Client: How does a nanobody hold a surface where oily and aromatic side chains lie among charged and polar ones? My target is the proteasome lid subunit RPN8/RPN11 from Gammaproteobacteria, which contains a JAMM metalloenzyme motif.

Target sequence: MLSIRAGLLEAMLAQARRDHPLETCGIIAAPLGAKTAERLIAMDNASRSPTFFSFDPRQQLRVWRELDERDEECRVIYHSHTASVAYPSADDVRHAGDPNVHYVIVSTVPHSESPVRSFRIIDNKVTEESIHIVR

Starting nanobody: QLQLVETGGGLVKPGGSLRLSCVVSGFTSSSATMAWVRQAPGKELEWVSSIETDDGSTYYEDSVKGRFTISTDNAKNTLYLQMSSLKPEDTAVYYCARIEGPFGALVYWGQGTQVTVSS

A model of the two together, with the target as the first chain:
């Protein structure tokens, strides 16, 4: 189960819709030891691609340093799919290198039934989990 | 466990040179971005330079281009920053950083080394 602060689903969707047809990405930080992911940080997609995302190292180093200074961790990595449902592709599974991270996928396909979904990806096994909103 | 240890900082006069070293141990991936970043007193963290271990591509902040050179010695697992034509505005704590993992989610930092450029 992924616990996130209220409003973050809407924020991810808004970012993804704003960036469409390019893939959007970012993270959600949580305080160390906390149950709830609380702080959304939109990241630039350095690939500038409708089918792939990557973080710019300059931005990433600044953001991760800020996490350390705030005693936070990267709890969620999210990115959008612009032409498919919110489910990990084979490339997403291959690139999911941290089993402790929650991978959230946002679909910008019109009329998607579940446009925001959360997954654990451990040893190339995908397990979907529920998202719990904490007010 | 992955460790990054910086050395080579110190006091130098304007126009001088220093070479920073960062010894890397405990990594499990050959594919990474290695970087130097710095923080001057009262300033935000500033990215200085990076190198991609896969193809050796190097990148520099505009203010250091032509004065600083990033390199690696893979036999010694060491990252270098050769600094020349040093200026007072180069005064900072310099950190070595490593970005690992397919999405770059794994980021590691050294403890930093002080560089002071002063007459």
């Amino acid at each position: 189960m992924l616990s996130i602060r209220a409003g973050l689903l809407e924020a991810m969707l808004a970012q993804a819709r704003r960036d469409h047809p390019l893939e959007t990405c970012g993270i959600i930080a949580a305080p160390l030891g906390a149950k709830t992911a609380e702080r959304l940080i939109a990241m630039d997609n350095a690939s500038r691609s409708p089918t792939f995302f990557s973080f710019d190292p300059r931005q990433q180093l600044r953001v991760w340093r800020e996490l350390d200074e705030r005693d936070e961790e990267c709890r969620v990595i999210y990115h959008s799919h612009t032409a498919s449902v919110a489910y990990p592709s084979a490339d997403d599974v291959r690139h999911a290198g941290d089993p402790n991270v929650h991978y959230v996928i946002v679909s910008t396909v019109p009329h998607s039934e579940s446009p925001v979904r959360s997954f654990r990806i451990i040893d190339n096994k995908v397990t979907e989990e529920s998202i719990h909103i904490v007010r | 466990q992955l460790q990054l240890v910086e050395t080579g900082g110190g006091l130098v006069k304007p126009g001088g040179s220093l070479r920073l070293s960062c010894v890397v141990s405990g990594f499990t991936s050959s594919s990474a971005t290695m970087a130097w970043v710095r923080q001057a007193p009262g300033k935000e963290l500033e990215w200085v330079s990076s190198i991609e271990t896969d193809d050796g591509s190097t990148y520099y902040e505009d203010s250091v281009k032509g004065r600083f050179t990033i390199s690696t010695d893979n036999a010694k697992n060491t990252l270098y920053l050769q600094m020349s034509s040093l200026k007072p505005e180069d005064t900072a704590v310099y950190y070595c950083a490593r970005i690992e993992g397919p999405f770059g989610a794994l980021v590691y930092w050294g403890q930093g080394t002080q560089v002071t450029v002063s007459s």

Consultant: It has to cover the nonpolar parts while leaving polar groups a partner or access to water. All structures here are modeled, so every effect on binding is a prediction. Numbering runs sequentially along each chain, without an antibody scheme.

At the start, the binder's framework residues Leu45, Trp47 and Trp109 lie against a target helix bearing Arg58, Leu61 and Arg65. The binder's CDR3 loop meets Gln60 and Trp64 on that helix and extends to the target's Phe53, His95 and Asp98. Each design is compared with the parent sequence, meaning the best so far.

Client: What does Pro102→Gly do in CDR3?

Consultant: It ranks about level, so the parent sequence stays. Proline rests against the target's His95, which glycine only grazes, but the binder's Phe103 gains a backbone hydrogen bond to that histidine. The binder's Tyr95 also stops packing against target Arg65. These effects may cancel.

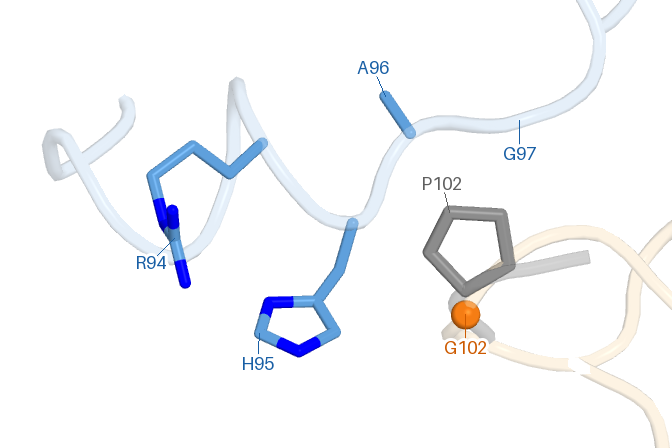
Pro102→Gly near target His95 and Ala96, with the old side chain in gray, the new residue in orange and the target in blue. Dashes in these pictures mark polar contacts in a single prediction; only those that persist from model to model count as bonds in the text.

Client: What about Ala97→Val + Ile99→Leu + Ala105→Leu, all in CDR3?

Consultant: That is a large predicted loss. In the parent sequence, Ala97 skims the target's Leu61, Ile99 sits against Pro57, Gln60 and Leu61, and the backbone of Ala105 hydrogen-bonds to Trp64. The variant cannot be placed reliably on the target. Crowding is plausible, but no single change can be blamed.

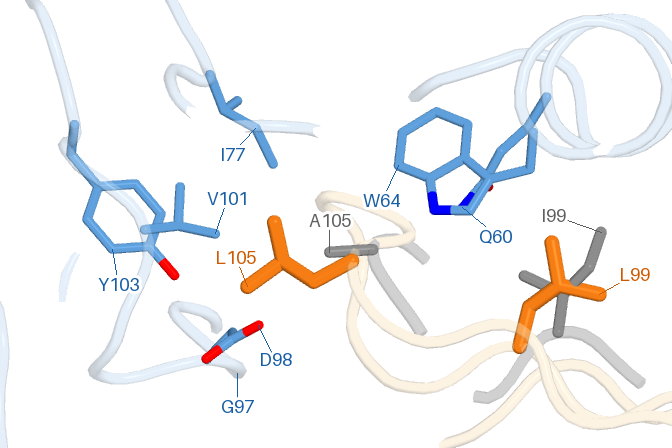
Ala105→Leu and Ile99→Leu, with target residues including Gln60, Trp64 and Ile77.

Client: And Ala105→Arg alone?

Consultant: It ranks lower. The backbone hydrogen bond to the target's Trp64 disappears, and arginine lies against target Gly97 instead. Accommodating the long, charged side chain may pull this stretch of CDR3 out of position.

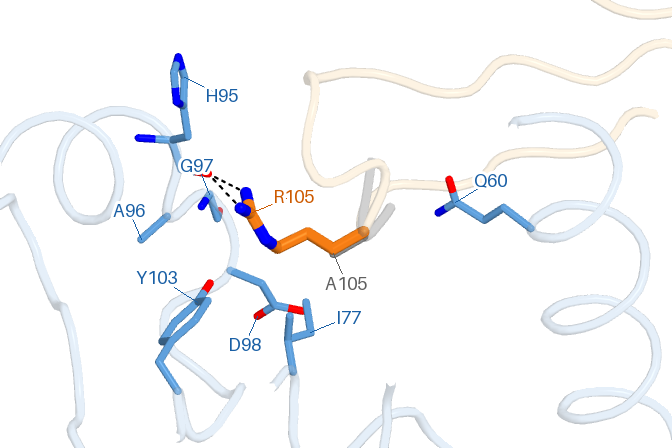
Ala105→Arg, with target residues including Gln60, Gly97 and Asp98.

Client: How does Met34→Asn + Pro102→Gly + Gly104→Ser fare?

Consultant: It ranks higher and becomes the parent sequence. In CDR3, Ser104 keeps the backbone hydrogen bond to target Gln60 and adds contact with Gly97. Gly102 again eases away from target His95 while the binder's Phe103 bonds to that residue's backbone, and the binder's Ala105 settles against target Trp64 and Cys74. Position 34, in CDR1, has no lasting target contact before or after. Since Pro102→Gly alone is neutral, the gain probably needs at least one of the other changes, but their shares are unknown.

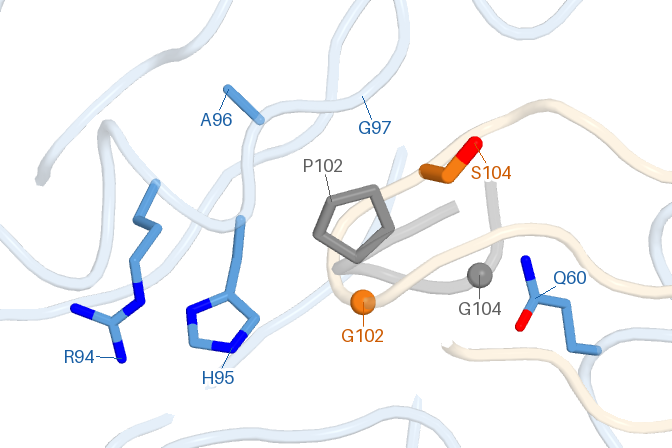
Gly104→Ser and Pro102→Gly near target Gln60, His95 and Gly97.

Client: What happens with Val107→Asn in CDR3?

Consultant: This is expected to be a much weaker binder. Valine nestles against the target's Gln60 and Trp64, whereas the variant has no dependable binding arrangement. An amide is costly to remove from water, so it probably suits this partly aromatic spot poorly.

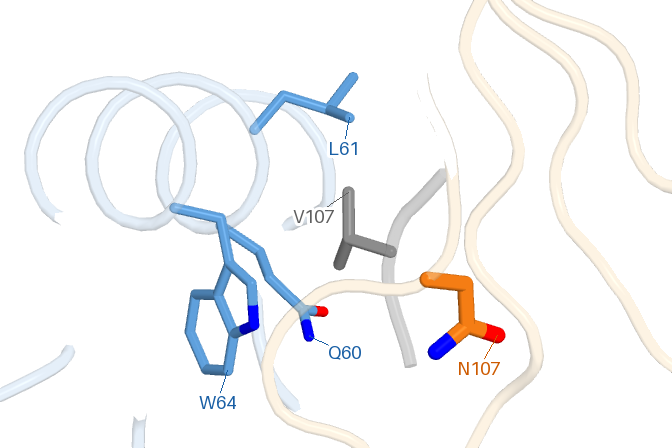
Val107→Asn laid onto the earlier design's pose, beside target Gln60, Leu61 and Trp64.

Client: And Val107→Ile?

Consultant: It also ranks far lower, again with no trustworthy placement. Isoleucine keeps valine's nonpolar character and adds just one carbon, which suggests that size matters beside the target's Gln60 and Trp64. Valine stays.

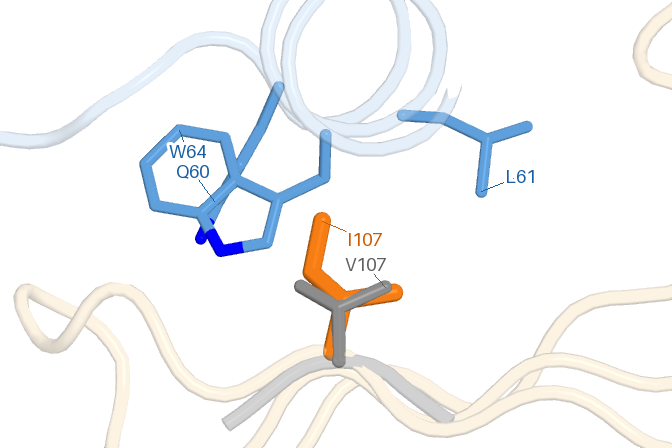
Val107→Ile with target Gln60, Leu61 and Trp64.

Client: What does the neighboring Leu106→Lys do?

Consultant: It brings a predicted loss. Leucine leans on the target's Asp98, while lysine only brushes Asp98 and Trp64. A positive charge near aspartate looks attractive, but no salt bridge appears. The flexible lysine may prefer water, giving up leucine's packing for little return.

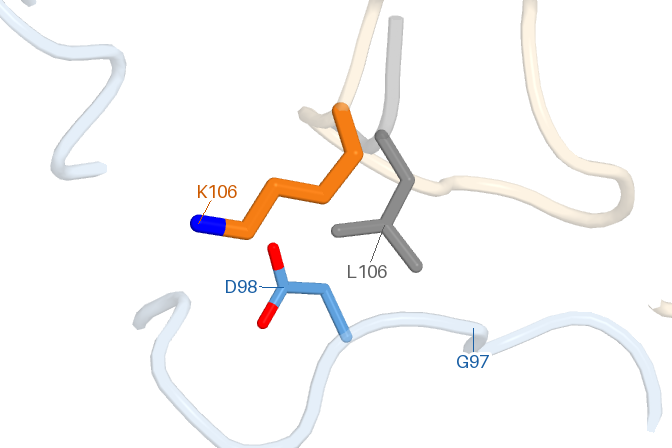
Leu106→Lys beside target Gly97 and Asp98.

Client: What about Glu100→Gly in CDR3?

Consultant: It brings a predicted gain and joins the parent sequence. Glutamate has no persistent target contact, and glycine only skims target Gln60. The larger differences lie elsewhere: the binder's Val37 now meets target Leu61 and its Trp47 meets Pro57 and Leu61, although its Ile99 loses Leu61. Removing the charge or freeing the backbone may let the framework sit closer to the helix.

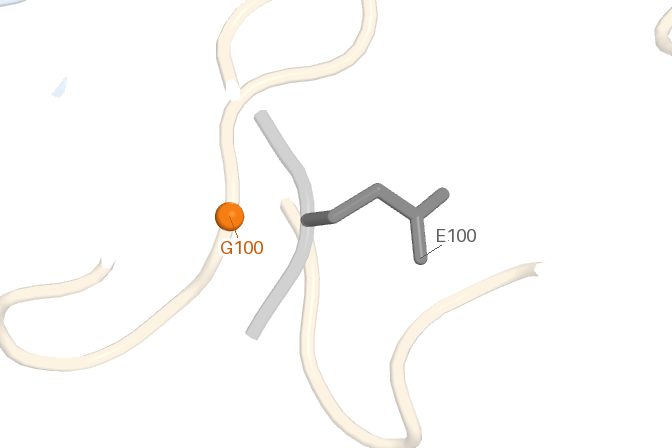
Glu100→Gly, with no target residue near enough to be drawn.

Client: How does Phe103→Gln in the same loop compare?

Consultant: It is expected to be a stronger binder and is carried forward. Phenylalanine lies against the target's Phe53, Asp92 and His95. Glutamine retains Phe53 and His95 and adds a hydrogen bond to the backbone of Phe53. That bond may outweigh what is lost, including the bond from binder Tyr59 to target Arg58 and the packing of binder Ala105 against Trp64 and Cys74.

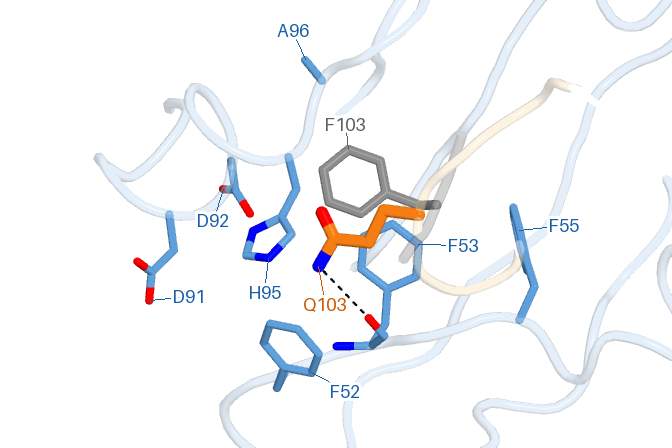
Phe103→Gln among target residues including Phe53, Asp92 and His95.

Client: And Ser104→Trp next door?

Consultant: The design ranks far lower. Tryptophan keeps the backbone bond to target Gln60 and adds contact with Phe53, Asp92 and His95. However, the hydrogen bonds from binder Gly102 and Gln103 to the backbones of target Phe55 and Phe53 vanish. The big ring seems to intrude on the space Gln103 uses, disrupting more than it adds.

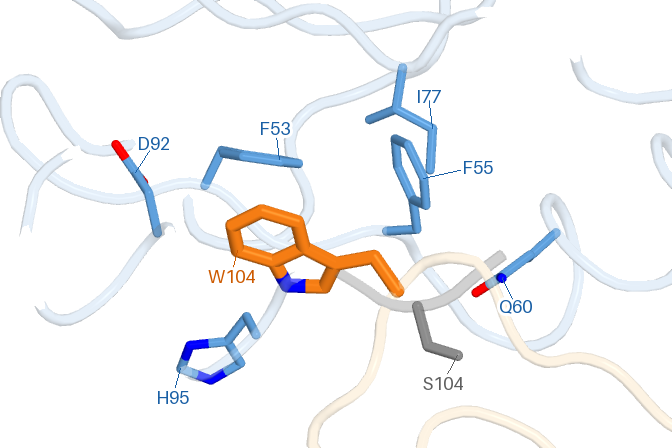
Ser104→Trp, with target residues including Phe53, Phe55, Gln60 and His95.

Client: What does Val107→Ile do in the present parent sequence?

Consultant: It ranks lower. Both side chains touch the target's Gln60, Leu61 and Trp64, and the binder's Leu45 gains contact with Leu61. The contacts do not explain the loss, though a snug space would fit both isoleucine results.

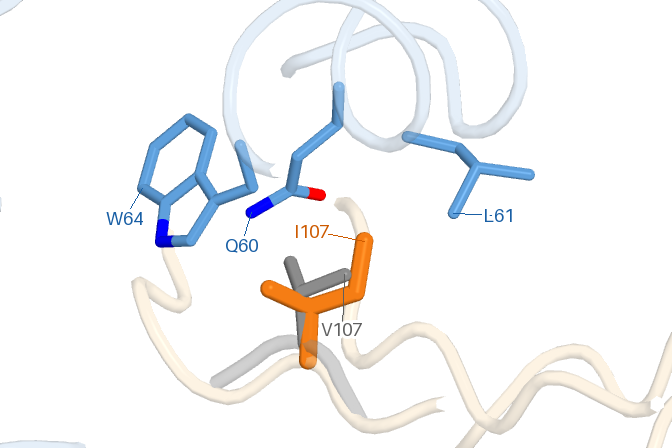
Val107→Ile beside target Gln60, Leu61 and Trp64.

Client: What about Tyr59→Gln in CDR2?

Consultant: The ranking is essentially unchanged, and tyrosine stays. Its ring rests against the target's Arg58, which glutamine hardly reaches, while the binder's Leu45 picks up target Leu61. The tyrosine contact appears dispensable or easily offset.

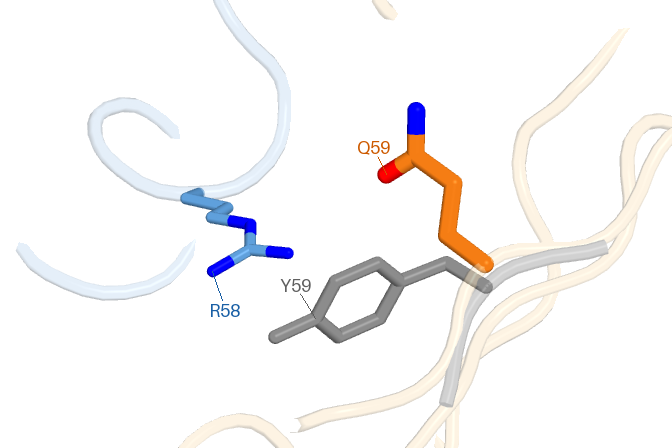
Tyr59→Gln beside target Arg58.

Client: How does Gln103→Tyr fare?

Consultant: It is a predicted loss. Tyrosine contacts the target's Phe53, Asp92, His95 and Ala96 and hydrogen-bonds to Asp92. The binder's Tyr59 and Ala105 also recover their earlier interactions. Yet glutamine's bond to the Phe53 backbone goes, as does the bond from binder Gly102 to target Phe55. Holding that target loop by its backbone apparently matters more than extra packing.

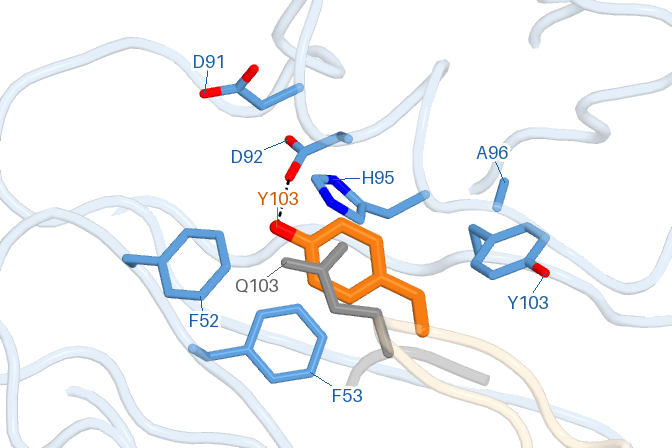
Gln103→Tyr among target residues including Phe53, Asp92, His95 and Ala96.

Client: And Gln103→Ser?

Consultant: A weaker binder is expected. Serine still touches target Phe53, but hydrogen-bonds to the backbone of His95 instead of Phe53 and loses the packing against His95. Polarity alone seems insufficient, with serine probably too short to span the site as glutamine does.

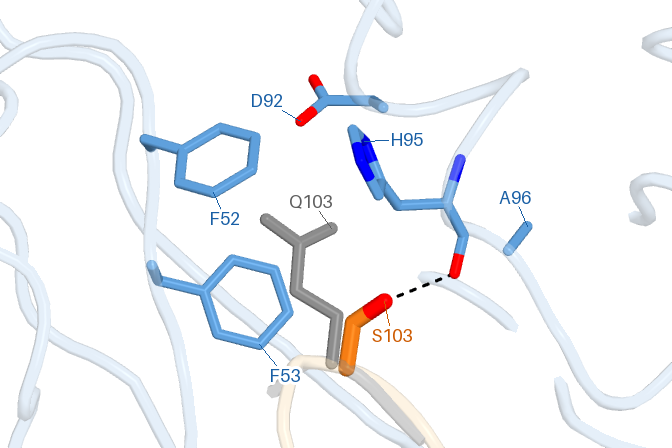
Gln103→Ser near target Phe53, Asp92 and His95.

Client: What does Val107→Leu give?

Consultant: It ranks lower than the parent sequence. Leucine meets the same target residues as valine, Gln60, Leu61 and Trp64, and binder Leu45 again gains Leu61. Nothing in those contacts accounts for the drop, but valine's compact shape may simply fit better.

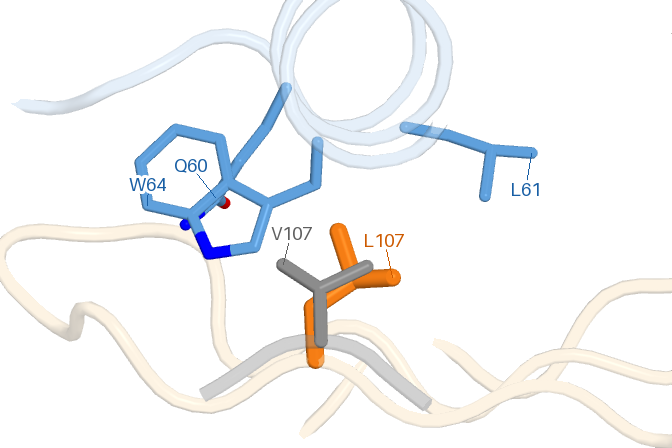
Val107→Leu with target Gln60, Leu61 and Trp64.

Client: What about Tyr59→Pro?

Consultant: It comes out about even and is not kept. Proline gives up target Arg58 and finds no stable replacement, while binder Leu45 gains target Leu61. As with glutamine, this suggests the interface depends little on the tyrosine ring.

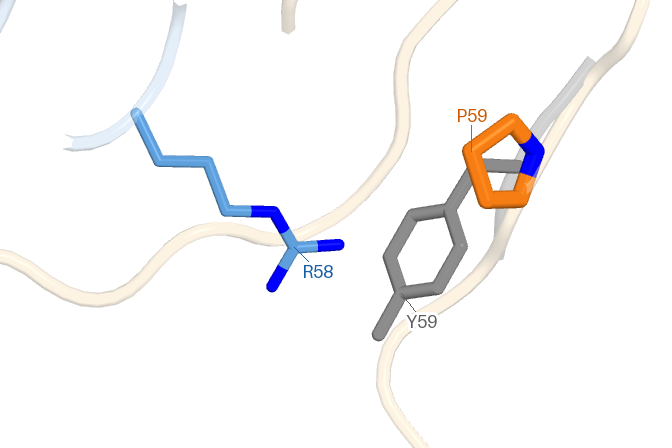
Tyr59→Pro beside target Arg58.

Client: And Ser30→Gly in CDR1?

Consultant: There is no appreciable predicted difference, so serine stays. Neither residue keeps contact with the target, which fits a position outside the interface.

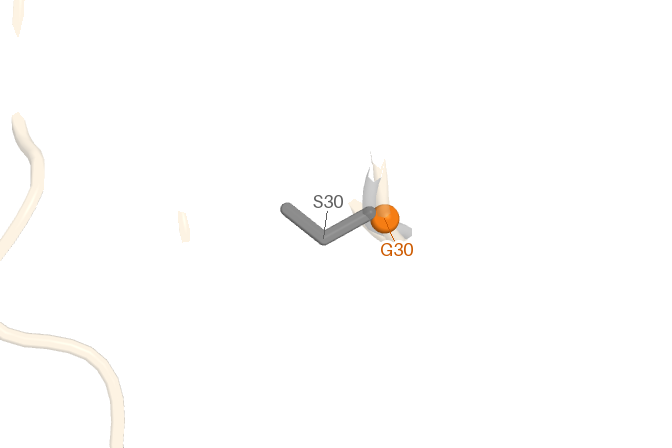
Ser30→Gly, with no target residue close enough to show.

Client: How does Ile99→Val + Gly100→Met + Gly102→Asn in CDR3 compare?

Consultant: The combination ranks lower. In the parent sequence, Ile99 touches the target's Pro57, Gln60 and, once more, Leu61; valine keeps only Leu61. Met100 loses glycine's faint contact with Gln60, while Asn102 keeps the backbone bond to target Phe55 and adds contact with Ser54. The binder's Ala105 regains Trp64 and Cys74, but its Val37 loses Leu61 and its Trp47 loses Pro57 and Leu61. Poorer coverage of the helix may explain the result, though the changes cannot be separated.

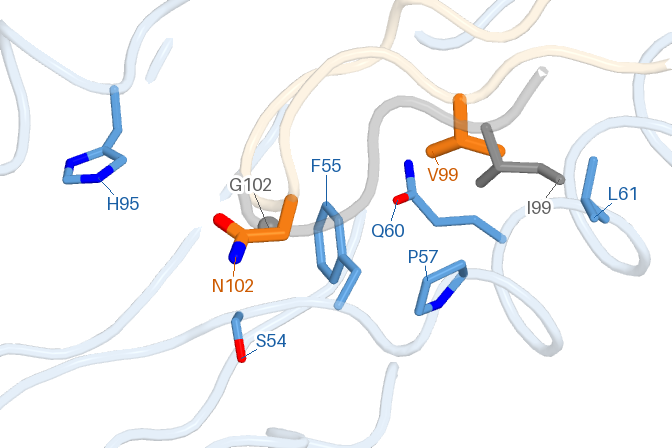
Ile99→Val and Gly102→Asn, with target residues including Ser54, Phe55, Pro57 and Leu61.

Client: Which design is best overall?

Consultant: The one carrying Met34→Asn + Glu100→Gly + Pro102→Gly + Phe103→Gln + Gly104→Ser. It ranks far higher than the start, and its interface is predicted with confidence.

Its sequence is: QLQLVETGGGLVKPGGSLRLSCVVSGFTSSSATNAWVRQAPGKELEWVSSIETDDGSTYYEDSVKGRFTISTDNAKNTLYLQMSSLKPEDTAVYYCARIGGGQSALVYWGQGTQVTVSS

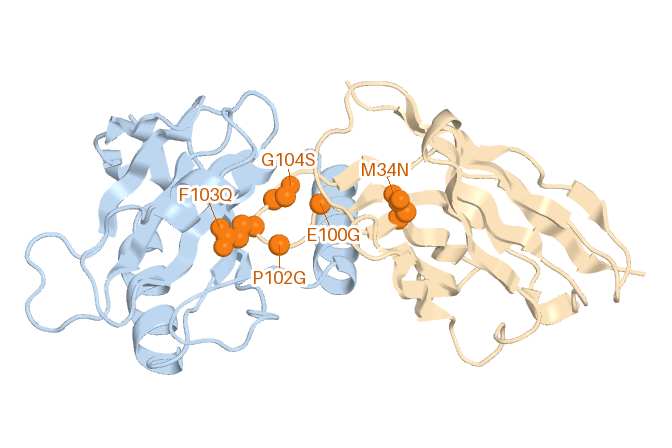
The whole final complex, with the target in pale blue, the binder in pale orange and side chains that differ from the start as orange spheres.

Client: So what does this target want from a binder?

Consultant: The predictions favor nonpolar cover for the target's helix, from Pro57 to Asp68. The binder supplies it mainly through framework Val37, Leu45, Trp47 and Trp109, together with Ala97, Ile99 and Val107 in CDR3. Those framework roles are inferred from contacts alone. At 107, compact valine is preferred to asparagine, isoleucine and leucine.

They also favor a CDR3 with small residues and an accessible backbone. The binder's Gly101 and Ser104 hydrogen-bond to target Gln60, Gly102 to Phe55, and Ala105 to Trp64, while glycine at 100 seems to help indirectly. Binder position 103 does best with glutamine, which is long and polar enough to bond to the backbone of target Phe53. Positions 30 and 59 tolerate the replacements tried.

The predictions argue against tryptophan at binder position 104, arginine at 105, lysine at 106, and an aromatic ring or short serine at 103. Added bulk is disfavored when it costs hydrogen bonds to the target's backbone, even if it touches more of the surface.